# Changing an antibody against the vacuolar ATPase F subunit

The target is the bacterial vacuolar H+-transporting two-sector ATPase F subunit.

Target sequence: MDFYVIGDEHMVLGFGLVGIPGTIVSSGDQMLDEIKSVIEKNVKIIMVNERIADSVRDKIETMILKMDFPLVIEIPDRNGPLPDRKSLRELLKSSIGFSL

Starting Fv, with VH and VL each numbered sequentially: VH: DVQLQESGPSLVKPSQTLSLTCSVTGDSVTNYYWSWIRKFPGNRLEYMGYVYSSGIAIYNPSLKSRISITRDTSKNQYYLDLNSVTTEDTATYYCANYSGDYWGQGTLVTVSA VL: DIVLTQSPATLSVTPGNSVSLSCRASQSIDSSLHWYQQKSHESPRLLIKFASMLLSGIPSRFSGSGSGTDFTLSINSVETEDFGMYFCQQRSNDHSTFGGGTKLEIK

The two are predicted to dock like this:
């Protein structure tokens, strides 16, 4: 499994349309707890909602310190998931340079 | 296949430090967050704390003044040190990953004069 | 501390019947609730993560449900290998806690 989403309902359901699993959270503290558990899923990239991550960004950095994987990338609300796979690939390429 | 094995003394005297080792095989200790959990007589489980891949540890507040969880990546091991033990620390001690997928077999530690 | 209250303390069942085990949290933990089985002389075995995510290798007769404060572990058509202790665990914050357990025993 290469990807996991932690964000609001719109983000999680949107990425769910292209087969990416996720967890809906409503606070930075819930996001932190979920990241700790998701690390053990051996995913390469965790996509987090930027708005929710804002208050806990420093703690997220501490959690992944000295790890090769996962990468945690923040997805802004205005760059949230689009309903089709082509749009998702464009978003991922523009956000992190990821080539699928 | 990740496997965990606790090792250390089965008997510790009051006021001494209880020191346990968890040996990890089948994967790198750096790929997981690691926990210590103990089971008291009477089947009550207590989460003692966990350590990040970075080596930063988070402790149960009731133990914070006397607990240390550390790791050694070159030996693929992590450790529990519990200072100033009393008979109330008598329990079966388990190492486990944070998510709880992998557990050691448990080691009974008795604190007795 | 977030207190998890498991009920009943003991549940007697004839193999083939179905059961439900309750875990109730003292405050909302969203879905950060996990279920373990522990048989005599064995280590705990994780069955369900995040209230409802069944782990690979766990029989499909096990299922979990709930969110917030009320959670249920269900076992459809209990088999003789299912008897033992069942614990819930919450990990909604940095101070994880366990429930007191439910003993599932043969009637």

All structures and binding outcomes here are computed predictions, untested by experiment.

## Step 1: VH Y98S

The starting design has no reliable pose, so the contacts of Tyr98 in CDR-H3 are unknown. Is serine expected to enhance or reduce affinity?

Prediction: Expected to reduce it. The pose stays uncertain, leaving no contacts to explain why.

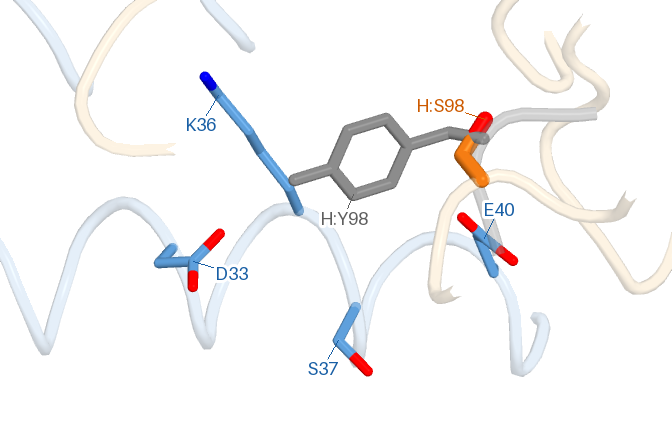
VH Y98S near target Asp33, Lys36 and Glu40, with the old side chain gray, the new orange and target residues blue. Here and below, any dashes link polar atoms that lie close in one sampled model; only those that persist from model to model count as bonds in the text.

## Step 2: VL M53Q

Met53 in CDR-L2 likewise has no known contacts. Does glutamine compromise recognition of the target?

Prediction: No, modelled recognition improves greatly, making this the baseline. A credible pose emerges, with Gln53 lying against target Ile24 and hydrogen-bonding to its backbone. The amide probably supplies an anchor that methionine cannot.

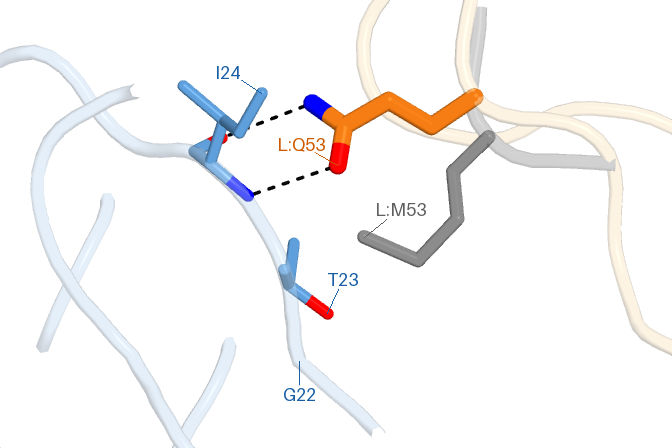
VL M53Q near target Thr23 and Ile24, with the old binder laid onto the new pose.

## Step 3: VL S31Q and Q53M

Ser31 in CDR-L1 hydrogen-bonds to target Gln30, and Gln53 holds target Ile24. How would you describe the impact of lengthening the first and reverting the second?

Prediction: Negative, most likely. The pose becomes uncertain again. Losing the Gln53 anchor may suffice, although the changes are not separated here.

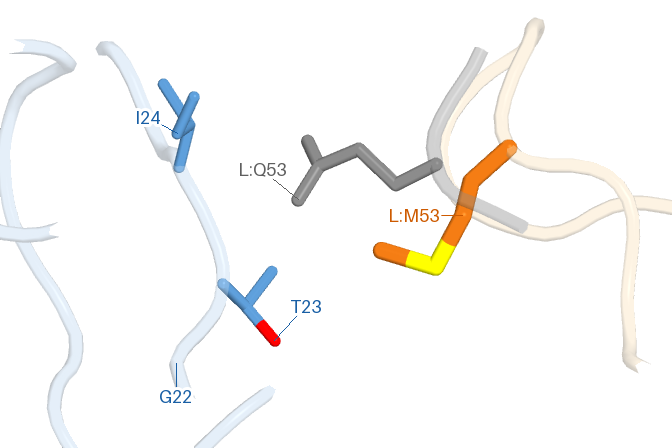
VL Q53M near target Thr23 and Ile24.

## Step 4: VH Y98F and VL F50L

VH Tyr98 hydrogen-bonds to target Asp33, rests against Asp33 and Lys36, and bonds through its backbone to Glu40. VL Phe50 in CDR-L2 covers target Thr23, Gln30 and Glu34. Should these changes raise or lower affinity?

Prediction: Expected to lower it sharply. No dependable pose remains. The lost hydroxyl, the lost ring or both could be responsible.

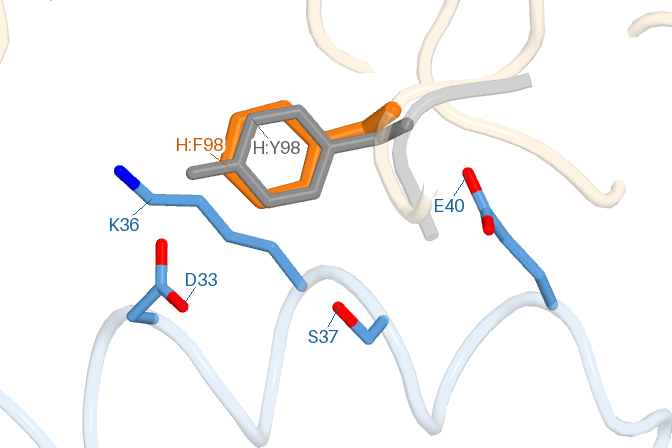
VH Y98F near target Asp33, Lys36 and Glu40.

## Step 5: VH Y50F and VL F50Y

VH Tyr50 in CDR-H2 hydrogen-bonds to target Lys36, while VL Phe50 meets target Thr23, Gln30 and Glu34. Does swapping them compromise recognition?

Prediction: Yes, modelled recognition suffers. VL Tyr50 adds hydrogen bonds to target Asp33 and Glu34, and VH Tyr52 reaches target Lys36, but VH Phe50 makes no lasting contact. The gains may not repay the lost bond and the cost of burying a hydroxyl.

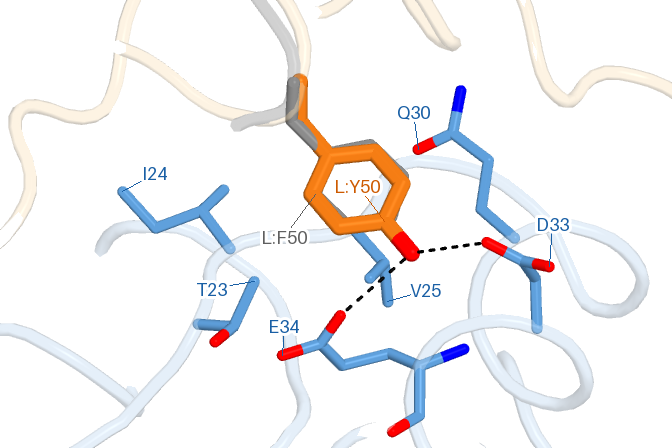
VL F50Y near target Thr23, Gln30, Asp33 and Glu34.

## Step 6: VH Y33W

Tyr33 in CDR-H1 leans on target Lys36 and Ile39. What impact would tryptophan have on binding?

Prediction: Strongly negative, most likely. The antibody can no longer be placed reliably, perhaps because the double ring is too bulky here.

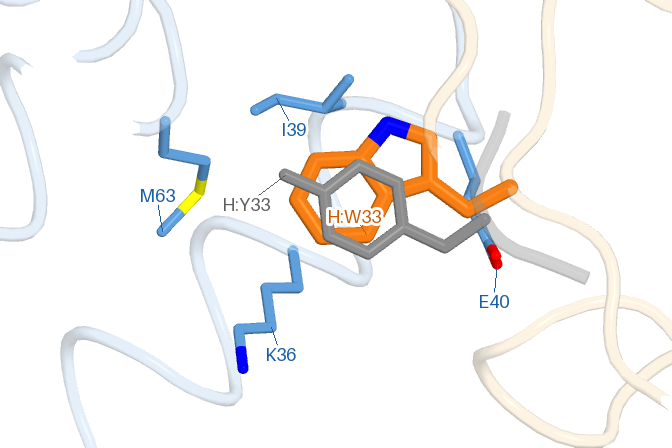
VH Y33W near target Lys36, Ile39 and Met63.

## Step 7: VL F50M

Phe50 spans target Thr23, Gln30 and Glu34. Is methionine expected to enhance or reduce affinity?

Prediction: Expected to reduce it greatly. The pose is uncertain, suggesting that a flexible hydrophobic chain cannot replace the flat ring.

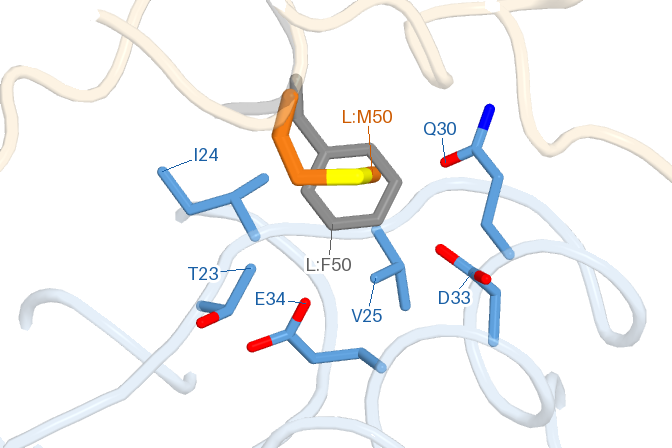
VL F50M near target Thr23, Gln30 and Glu34.

## Step 8: VH S99D

Ser99 in CDR-H3 touches target Ser37 and hydrogen-bonds to target Glu40 through both side chain and backbone. Does aspartate compromise recognition?

Prediction: Yes, severely, with no convincing pose in the model. The new carboxylate probably repels Glu40, and it cannot donate the hydrogen bond that serine's hydroxyl does.

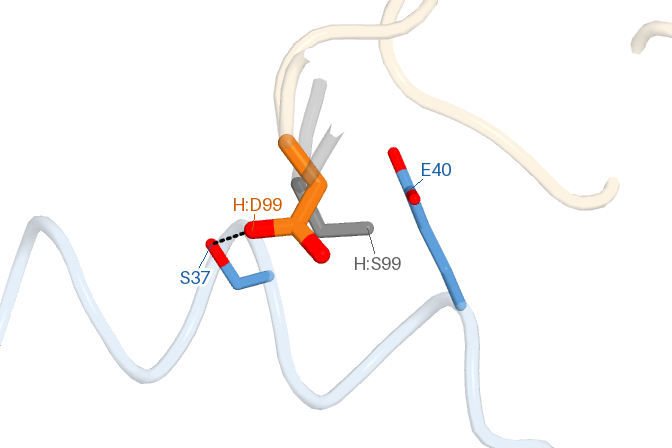
VH S99D near target Ser37 and Glu40.

## Step 9: VH Y32L

Tyr32 in CDR-H1 rests against target Glu40. How would leucine affect binding?

Prediction: Very positively, most likely, and the change joins the baseline. Leu32 meets target Ile39, plausibly a better hydrophobic match. VH Tyr52 gains a hydrogen bond to the backbone of target Met63, while VL Asp94 loses its salt bridge to target Lys36.

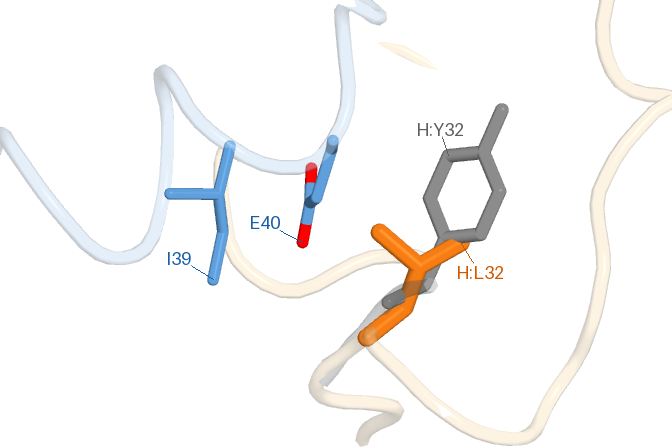
VH Y32L near target Ile39 and Glu40.

## Step 10: VL F50L

Phe50 now covers target Val25 as well as Thr23, Gln30 and Glu34. Should leucine alone raise or lower affinity?

Prediction: Expected to lower it sharply. As with methionine, no reliable pose survives, which points to a need for an aromatic face.

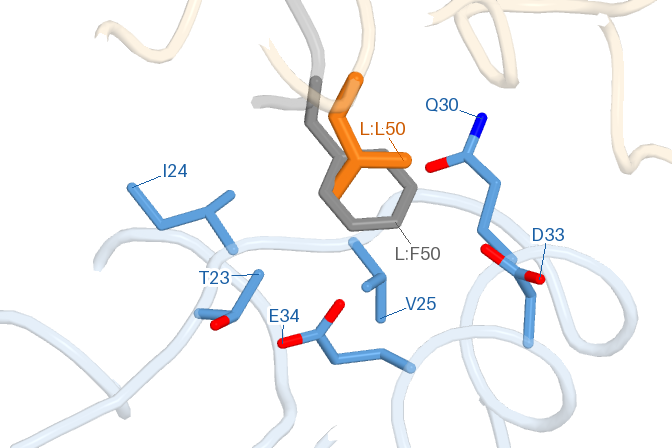
VL F50L near target Thr23, Val25, Gln30 and Glu34.

## Step 11: VH D27R and Y98S

Asp27 in CDR-H1 only grazes target Glu40 and Asn42, whereas Tyr98 engages target Asp33, Lys36 and Glu40. Does this pair compromise recognition?

Prediction: Yes, modelled recognition falls steeply and the pose becomes doubtful. Removing the tyrosine is a plausible cause, given step 1, but the arginine may contribute.

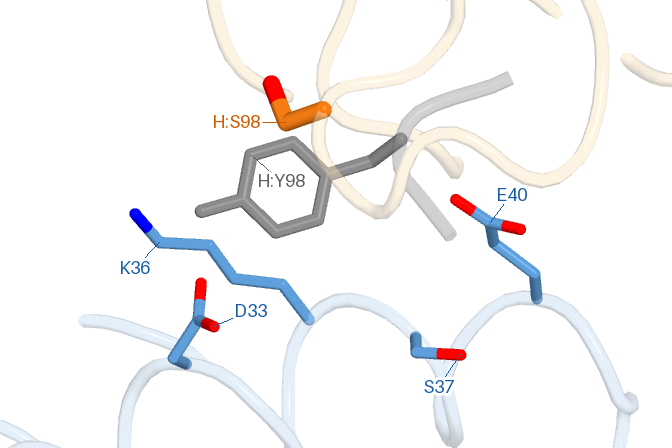
VH Y98S near target Asp33, Lys36 and Glu40.

## Step 12: VL S31N

Ser31 hydrogen-bonds to target Gln30. How would you describe the impact of asparagine on binding?

Prediction: Strongly negative, most likely. No trustworthy pose remains. Asparagine can also form hydrogen bonds, so size or geometry may be the problem.

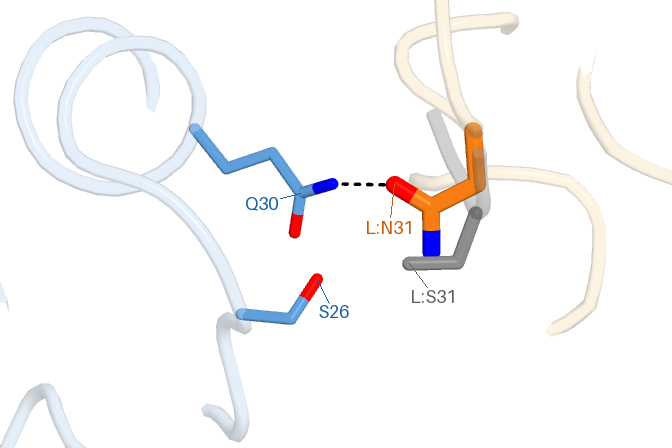
VL S31N near target Ser26 and Gln30.

## Step 13: VH Y33A

In this baseline, Tyr33 lies against target Lys36. Is alanine expected to enhance or reduce affinity?

Prediction: Expected to reduce it greatly. The pose is unresolved, presumably because a methyl group cannot cover the lysine's hydrocarbon stem as a ring does.

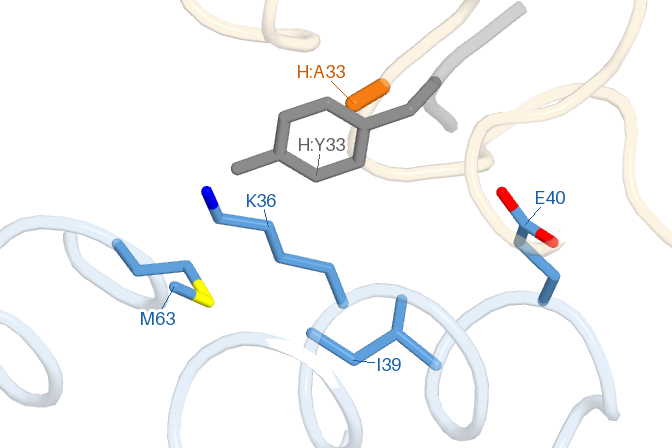
VH Y33A near target Lys36, Ile39 and Met63.

## Step 14: VH Y33F and N97L

Tyr33 touches target Lys36, while Asn97 in CDR-H3 contacts and hydrogen-bonds to target Glu40. Does making both nonpolar compromise recognition?

Prediction: No, modelled recognition improves, and both changes enter the baseline. Phe33 reaches target Lys36, Ile39, Met63 and Met67, while VH Leu97 and Tyr102 lie against target Glu40.

There are costs: the hydrogen bonds from VH Tyr52 to target Met63 and from VH Tyr98 to target Glu40 disappear. VH Asp101 loses its salt bridge to target Lys41 and sits near the like-charged Glu40. Broader hydrophobic packing may outweigh these, though neither change can be credited alone.

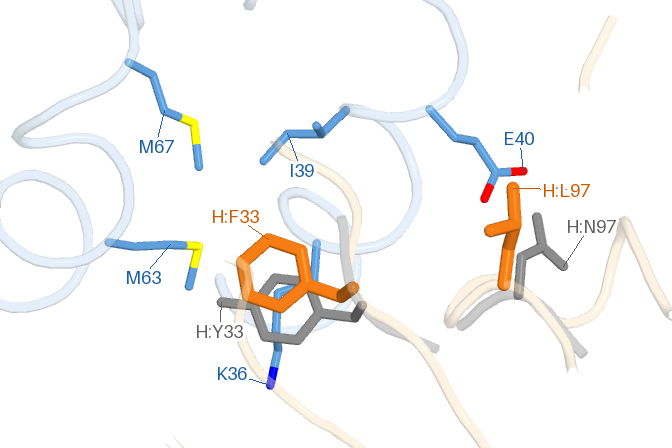
VH Y33F and N97L near target Lys36, Ile39, Glu40, Met63 and Met67.

## Step 15: VH S28G

Ser28 in CDR-H1 just brushes target Asn42. What impact would glycine have on binding?

Prediction: Negligible, most likely, so the baseline stands. Glycine makes the same faint contact, suggesting that this side chain contributes little.

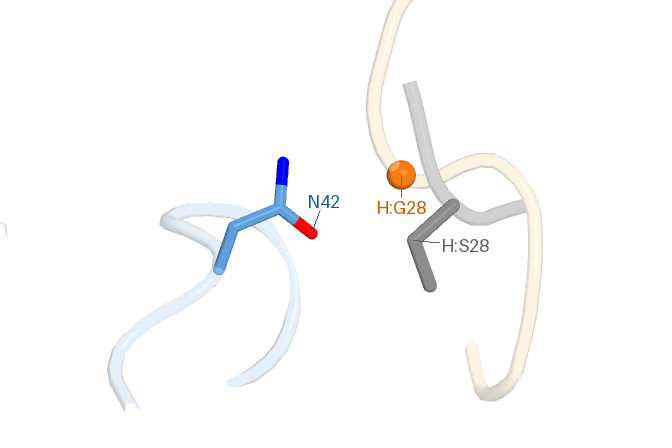
VH S28G near target Asn42.

## Step 16: VL D94T

Asp94 in CDR-L3 now scarcely reaches target Lys36. Should threonine raise or lower affinity?

Prediction: Expected to do neither, and the change is not kept. Thr94 has no stable contact. Elsewhere, VH Tyr52 and Tyr98 regain their hydrogen bonds while VH Phe33 loses target Ile39, among shifts that may cancel out.

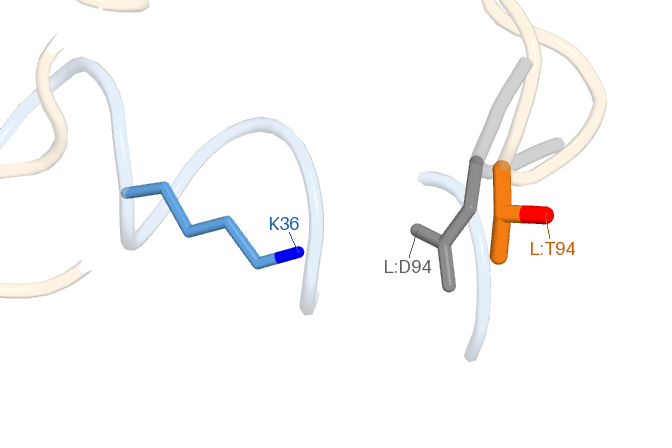
VL D94T near target Lys36.

## Step 17: VH L97F and VL F50W

VH Leu97 touches target Glu40, and VL Phe50 covers target Thr23, Val25, Gln30 and Glu34. Does enlarging both compromise recognition?

Prediction: Yes, modelled recognition is far poorer. Phe97 still touches Glu40, while Trp50 trades target Val25 for Asp33 and hydrogen-bonds to Glu34. CDR-H3 also regains polar bonds, so the contacts do not readily explain the drop.

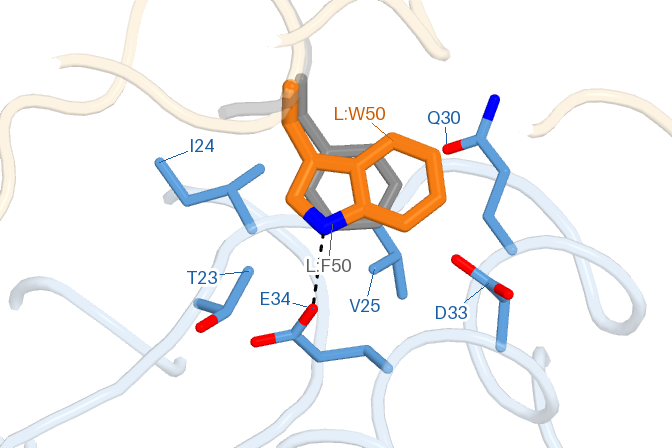
VL F50W near target Val25, Gln30, Asp33 and Glu34.

## What the predictions favor

The best design comes from step 14, carrying VL M53Q and VH Y32L, Y33F and N97L. It has a confidently modelled interface and is predicted to bind far better than the start.

Final sequence: VH: DVQLQESGPSLVKPSQTLSLTCSVTGDSVTNLFWSWIRKFPGNRLEYMGYVYSSGIAIYNPSLKSRISITRDTSKNQYYLDLNSVTTEDTATYYCALYSGDYWGQGTLVTVSA VL: DIVLTQSPATLSVTPGNSVSLSCRASQSIDSSLHWYQQKSHESPRLLIKFASQLLSGIPSRFSGSGSGTDFTLSINSVETEDFGMYFCQQRSNDHSTFGGGTKLEIK

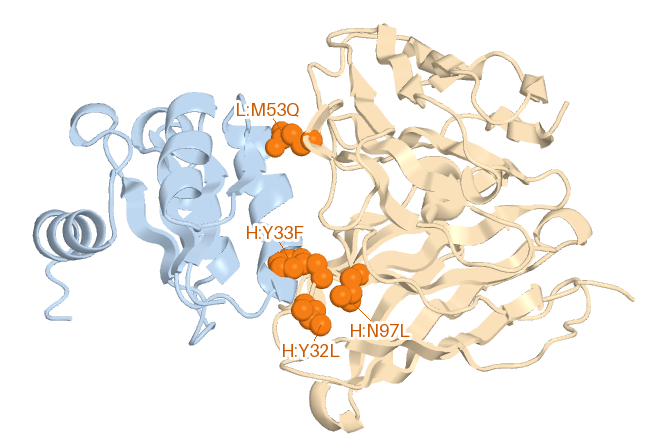
The final complex, with the target pale blue, the binder pale orange and the changed side chains as orange spheres.

In VL, the predictions favor glutamine at 53 to bond with the backbone of target Ile24, a small serine at 31 for target Gln30, and phenylalanine at 50 across target Thr23, Val25, Gln30 and Glu34. VL Lys49 and Arg91, never varied, form salt bridges with target Glu34 and Asp33 respectively.

In VH, they favor hydroxyls on Tyr50, Tyr98 and Ser99, facing target Lys36, Asp33 and Glu40 respectively. Nearby they favor nonpolar side chains: leucine at 32 and, as a pair, leucine at 97 and phenylalanine at 33, whose ring reaches target Ile39, Met63 and Met67.

They argue against an acid at VH 99, tryptophan or alanine at VH 33, serine at VH 98, larger amides at VL 31 and nonaromatic residues at VL 50. Extra hydrogen bonds alone do not ensure better predicted binding.